# Designing a minibinder against a nuclear transport factor 2 family protein

The binder covers a helix of this bacterial nuclear transport factor 2 family protein, together with neighbouring strands and loops. The helix presents leucines flanked by charged side chains, while the strands and loops contribute an arginine, a methionine and several aromatic rings.

Target sequence: MSSMEAVIDAVYEVISGPKDQKRDWNRMRSLFVPGARLISVHAGKDGASEARVMSVEDYIRLAQPLMEKDGFFERESHRTVDRYGGIAQVFSTYESRHAAADAKPFQRGINSFQLLFDGHRWWVVTIYWQGEHPDLPLPKQYGG

Starting binder, 64 residues: DEEEEEREEKVRKIAKEYLKELGETPESFDFTDNFAVFISNKGNIYLYWGGEILTEEDILLELQ

Modelled complex:
């Protein structure tokens, strides 16, 4: 992964596919540093944010049966990047569909990537994300 | 170890009771340190995490 763009694109590419297609989870594993985290954020009952923190292996165990059963395609619709030396942060607006040809996504949100350049390649350190809902619309500056 | 076995037994009981009200039975479990994924005899997928059971619809909203 010689560019940060390539690493991000590979994350979206690996998880996308039709039902009954096994994803290349070995490629998924190869994108993340050891100890990387995948973190889902949602609103709790009082409106405060709560997180579900996963390892890469946790995510695979959760995602694989669902993605194979119904199909899952995720693509980026907007990206903003901040880079300083070997670190970068990226807000990547995502859209999720059960079929690539669906006119409307069933969900949107923002993936917040933290990325590392180690002198040879780029790695994902963490991704955490939150889905759009009526009280949390996507801002226009992020493609809303 | 004994604590992990006790946890798994508790989760299996919770899943069985939950699915019974739906006319389903648990068929398989996958336990991680953080959660359990279980699949019913009807092929429905569920997640047990933090004292909650999430349905397929709930879980899809957590995937990005």
């Amino acid at each position: 992964m010689s560019s940060m763009e390539a690493v991000i694109d590979a994350v979206y590419e690996v998880i996308s596919g039709p039902k009954d297609q096994k994803r290349d989870w070995n490629r998924m594993r190869s994108l993340f540093v050891p100890g990387a985290r995948l973190i889902s954020v949602h609103a709790g009952k009082d409106g405060a944010s709560e997180a579900r923190v996963m390892s890469v292996e946790d995510y695979i165990r959760l995602a694989q049966p669902l993605m194979e059963k119904d199909g899952f395609f995720e693509r980026e619709s907007h990206r903003t990047v901040d880079r300083y030396g070997g670190i970068a942060q990226v807000f990547s607006t995502y859209e999720s569909r059960h079929a690539a040809a669906d006119a409307k996504p069933f969900q949107r949100g923002i993936n917040s990537f933290q990325l590392l350049f180690d002198g040879h390649r780029w790695w994902v350190v963490t991704i955490y994300w939150q889905g759009e809902h009526p009280d949390l619309p996507l801002p226009k500056q992020y493609g809303g | 170890d004994e604590e992990e076995e006790e946890r798994e037994e508790k989760v299996r009981k919770i899943a069985k009771e939950y699915l019974k009200e739906l006319g389903e039975t648990p068929e398989s479990f996958d336990f991680t340190d953080n959660f359990a994924v279980f699949i019913s005899n009807k092929g429905n997928i569920y997640l047990y995490w933090g004292g909650e059971i999430l349905t397929e619809e709930d879980i899809l909203l957590e995937l990005q």

All structures and effects here are computed, and none has been confirmed by experiment. Each design makes one mutation in the parent sequence, meaning the best binder so far, and is compared with it.

## Charged residues around the interface

Does D30->Q help or hurt predicted binding?

Prediction: Hurts. On the binder's first strand, D30 forms a salt bridge with target R61. Glutamine still rests against that arginine but is neutral, so the lost charge pairing probably explains the decline.

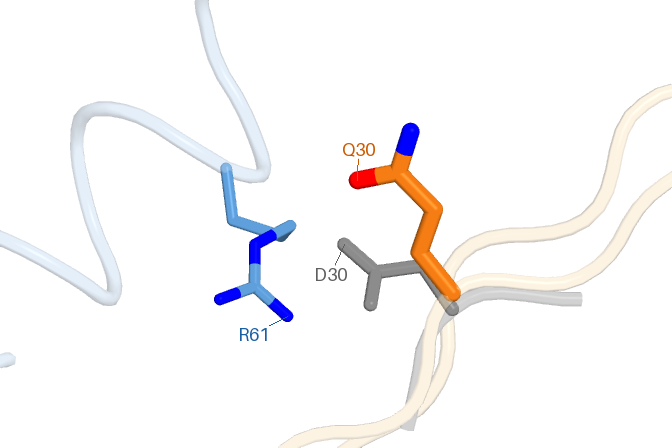
D30->Q beside target R61, with the old side chain in gray, the new one in orange and the target in blue. In every panel, a dashed line is a polar contact in that particular model; only those that persist from model to model count as bonds in the text.

Is the interaction with the target likely to be reinforced by E56->R?

Prediction: No, likely undermined. E56, on the binder's second helix, pairs with target K69 while lying near the like-charged D70. Arginine pairs with D70 instead and touches target L66. Although contacts also appear elsewhere, the bridge to K69 seems to be worth more.

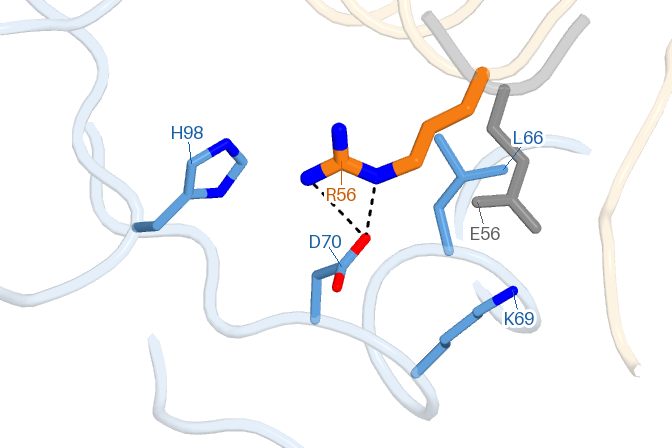
E56->R with target L66, K69, D70 and H98.

Can the E62->I variant be expected to out-bind the parent sequence?

Prediction: Yes, it can. E62, on the second helix, hydrogen-bonds to target S40 and forms a salt bridge with R52. Isoleucine lies against target S40, R52 and M54, with backbone hydrogen bonds to S40 and W129. Elsewhere, binder N34 settles against target D58, and binder L54 leaves target R52. A nonpolar side chain plausibly suits the methionine and the arginine's hydrocarbon stem. The mutation is carried forward.

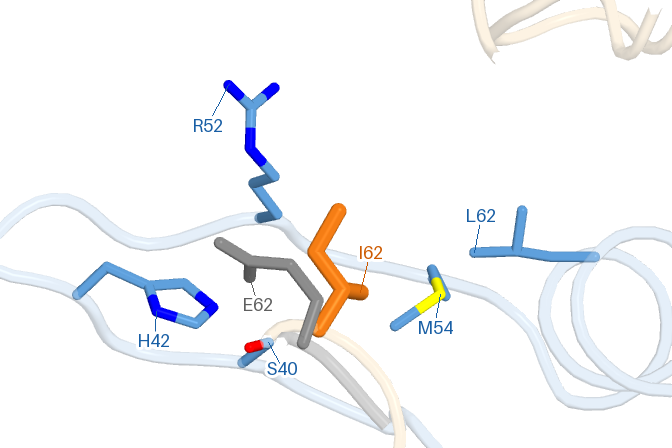
E62->I among target S40, H42, R52, M54 and L62.

## The binder's strands

Does L47->A help or hurt predicted binding?

Prediction: Helps. On the third strand, L47 leans on target L62, which alanine hardly reaches. Binder Q64 gains contact with target F106, while binder W49 and L63 lose target V53 and L66, respectively. The contacts offer no clear explanation, though less bulk may let the binder settle differently. A47 joins I62 in the parent sequence.

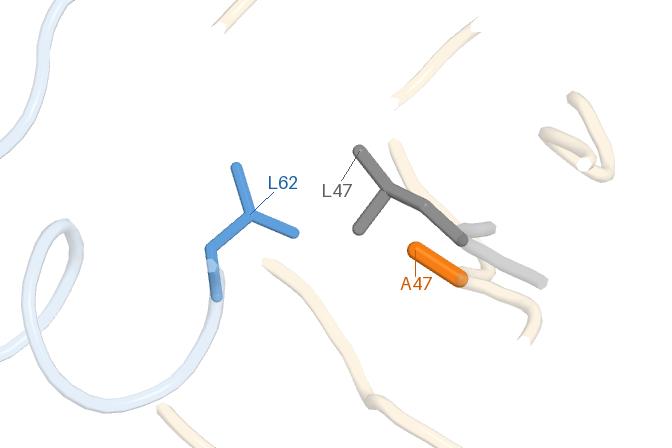
L47->A next to target L62.

Is S28->T likely to reinforce the interaction with the target?

Prediction: No, likely left as is. Neither serine nor threonine keeps a steady contact with the target from this first-strand position, so the added methyl group probably has little to act on. S28 stays.

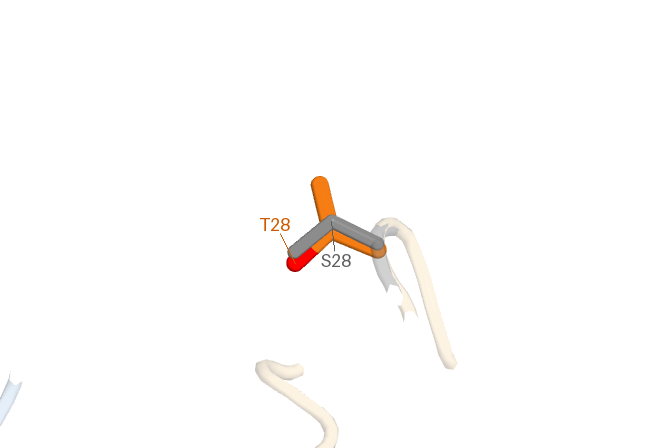
S28->T, with no target residue near enough to show.

Can the I39->Q variant be expected to out-bind the parent sequence?

Prediction: No, it ties. Both side chains only graze target P65 from the second strand. Binder T32 and N34 lose contacts with target D58, and binder L60 with target H98, at no apparent cost. I39 is retained.

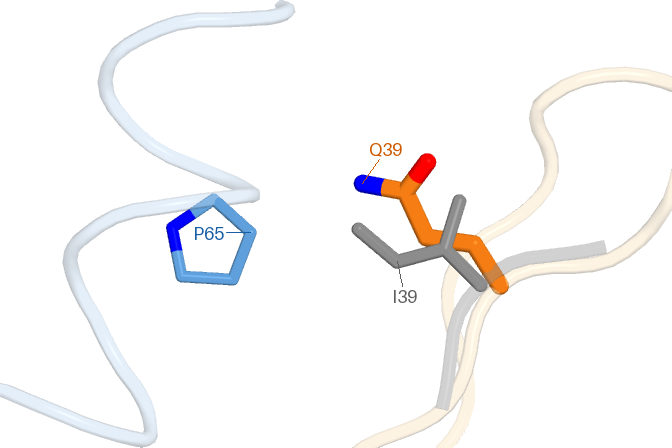
I39->Q near target P65.

Does W49->H help or hurt predicted binding?

Prediction: Hurts. W49, on the third strand, covers target R52 and M54. Histidine keeps touching R52 and adds a hydrogen bond to it, but gives up M54. Among other shifts, binder F35 picks up target M54, and binder F31 loses its backbone hydrogen bond to target R61. Tryptophan's broad ring seems to fit this patch better.

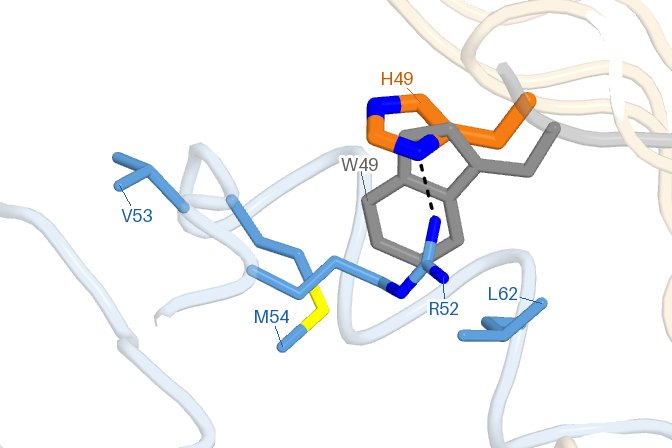
W49->H with target R52, V53, M54 and L62.

Is the interaction likely to be reinforced by I45->L?

Prediction: No, likely undermined. From the third strand, I45 spans target P65, L66 and K69, whereas leucine reaches only P65 and L66. The two side chains are the same size, which suggests that the position of the branch matters against this stretch of helix.

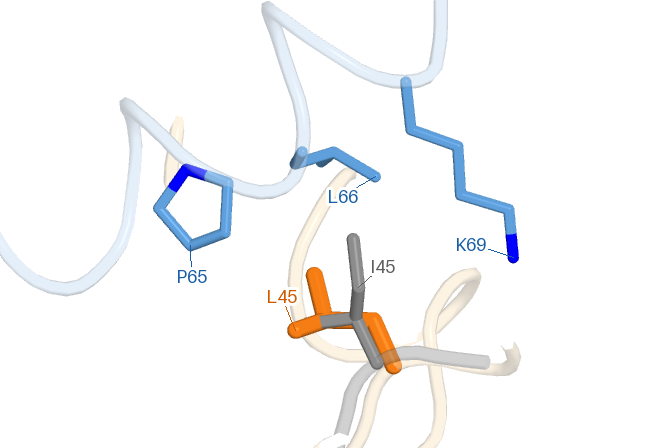
I45->L facing target P65, L66 and K69.

## Aromatic side chains of the binder

Can the F35->W variant be expected to out-bind the parent sequence?

Prediction: No, it falls far short. F35 sits in a binder loop against target D58 and L62. Tryptophan keeps both, reaches target R61 and hydrogen-bonds to D58, but binder T32 and N34 lose their own hydrogen bonds to that aspartate. The larger ring may disturb the seating of the whole loop.

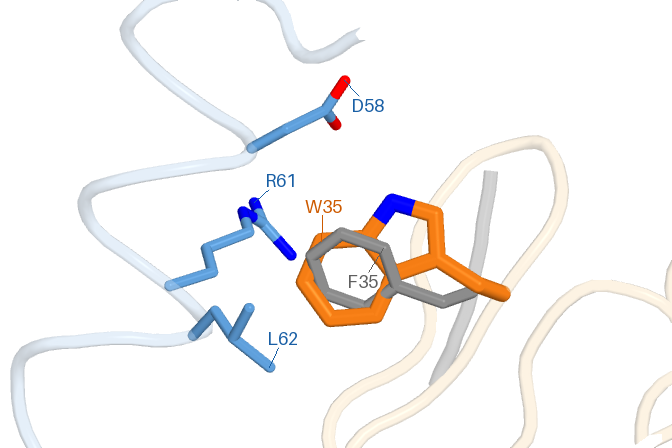
F35->W with target D58, R61 and L62.

Does W49->E help or hurt predicted binding?

Prediction: Hurts. Glutamate trades this strand position's packing against target R52 and M54 for a salt bridge with R52. Binder E52 loses its bridge to the same arginine, so one charge pair merely replaces another. As with histidine, the backbone bond from binder F31 to target R61 disappears, and the lost cover over M54 probably contributes.

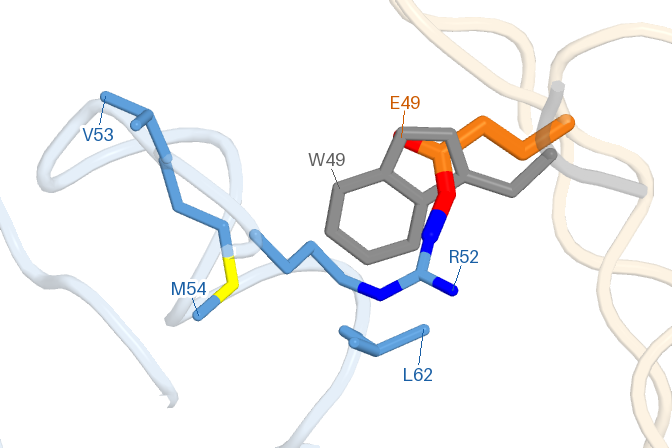
W49->E beside target R52, V53, M54 and L62.

## The end of the target helix and the nearby loops

Is the interaction with the target likely to be reinforced by L60->Y?

Prediction: No, likely undermined. L60, on the second helix, nestles among target L66, F72, H98 and F106. Tyrosine hydrogen-bonds to target D70 and the backbone of L66 but loses F106. The polar bonds apparently do not make up for leucine's fit in this largely nonpolar site.

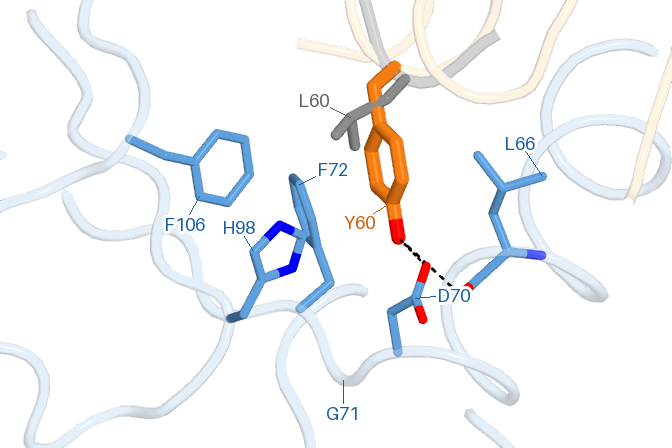
L60->Y among target L66, D70, G71, F72, H98 and F106.

Can the G43->E variant be expected to out-bind the parent sequence?

Prediction: No, it ties. This third-strand position makes a backbone hydrogen bond to target K69 with either residue. The acidic side chain adds no salt bridge, which may be why it brings no benefit. G43 remains.

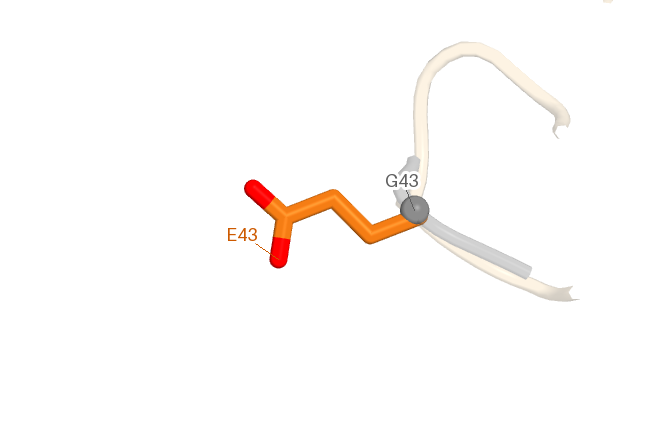
G43->E, with no target residue close enough to be drawn.

Does L60->F help or hurt predicted binding?

Prediction: Hurts. Phenylalanine preserves this helix position's contacts with target L66, F72 and H98, but both it and binder Q64 lose target F106. Since tyrosine also does worse, the ring's size or shape is a likelier problem than tyrosine's hydroxyl group.

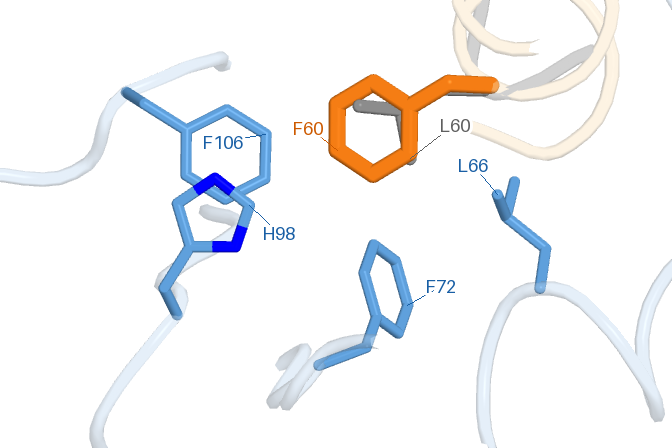
L60->F with target L66, F72, H98 and F106.

## Along the face of the target helix

Is I39->E likely to reinforce the interaction?

Prediction: No, likely left as is. Isoleucine only brushes target P65, and glutamate finds no lasting contact. Together with the glutamine design, this suggests that the second-strand side chain contributes little to the interface. The parent sequence keeps I39.

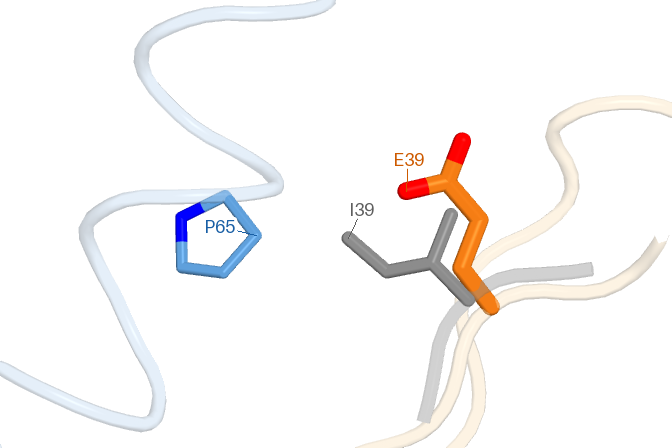
I39->E near target P65.

Can the F35->L variant be expected to out-bind the parent sequence?

Prediction: No, it ties. Leucine meets target D58 and L62 from the loop, as phenylalanine does. Binder T32 and V37 gain packing along the target helix, while binder L60 loses target L66 and F72, and these shifts may offset each other. The loop seems to accept a smaller hydrophobic residue more readily than a larger one. F35 stays.

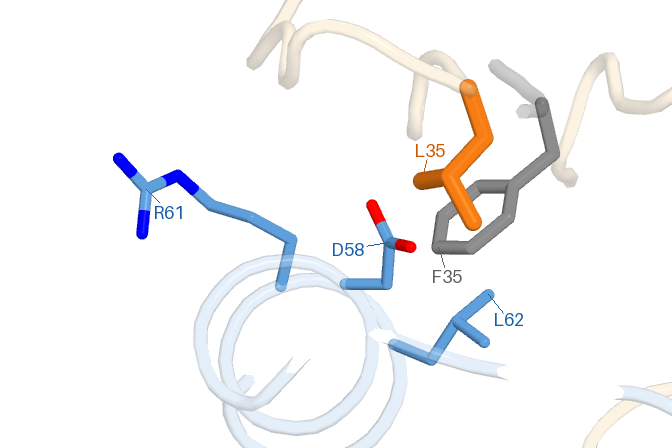
F35->L against target D58, R61 and L62.

Does E56->F help or hurt predicted binding?

Prediction: Hurts, and by a wide margin. On the second helix, E56 now touches target L66 as well as pairing with K69. Phenylalanine lies across target L66, K69 and D70 but cannot form a salt bridge. As with arginine, losing the K69 pairing probably matters, and a nonpolar ring over charged groups may add to the cost.

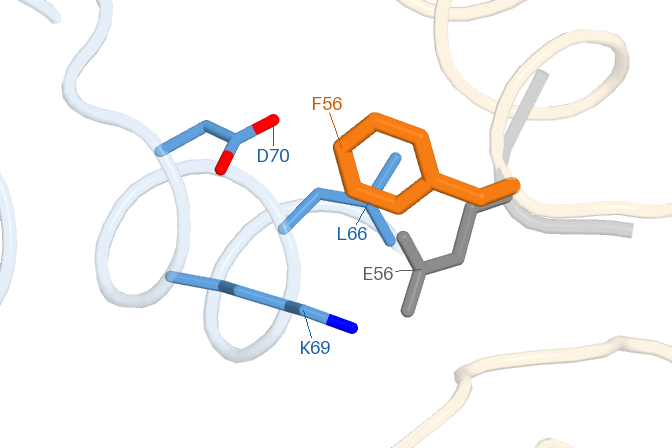
E56->F with target L66, K69 and D70.

## The whole interface

The best design is E62->I/L47->A. It is predicted to bind far better than the starting binder, and its interface is modelled with confidence.

Final sequence: DEEEEEREEKVRKIAKEYLKELGETPESFDFTDNFAVFISNKGNIYAYWGGEILTEEDILLILQ

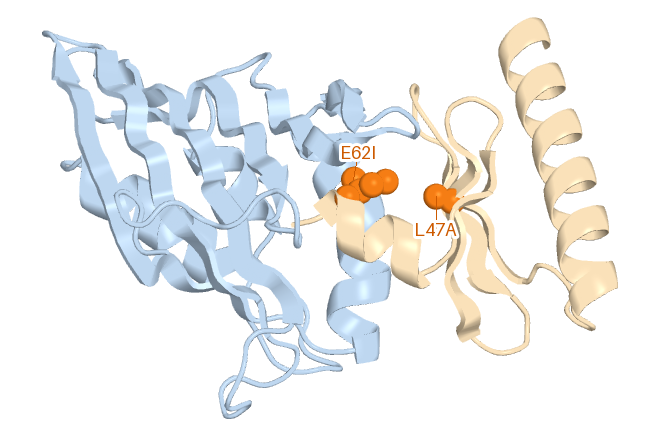
The final complex, with the target in pale blue, the binder in pale orange and the side chains from E62->I/L47->A as orange spheres.

The predictions favor nonpolar side chains of particular shapes on the binder: isoleucine at 62 and tryptophan at 49 over target R52 and M54, isoleucine at 45 along the target helix, and leucine at 60 among the target's aromatic rings. Facing target L62, binder position 47 does better with a small alanine, and position 35 takes phenylalanine or leucine. Acidic residues are favored at binder positions 30 and 56, where they pair with target R61 and K69. Binder positions 28, 39 and 43 tolerate the mutations tried.

The same predictions argue against removing those two acidic groups, placing aromatic rings at binder positions 56 or 60, enlarging 35 to tryptophan, shifting the branch at 45, or replacing W49 with a smaller polar residue. On this surface, a new hydrogen bond or salt bridge often fails to repay the contacts it displaces.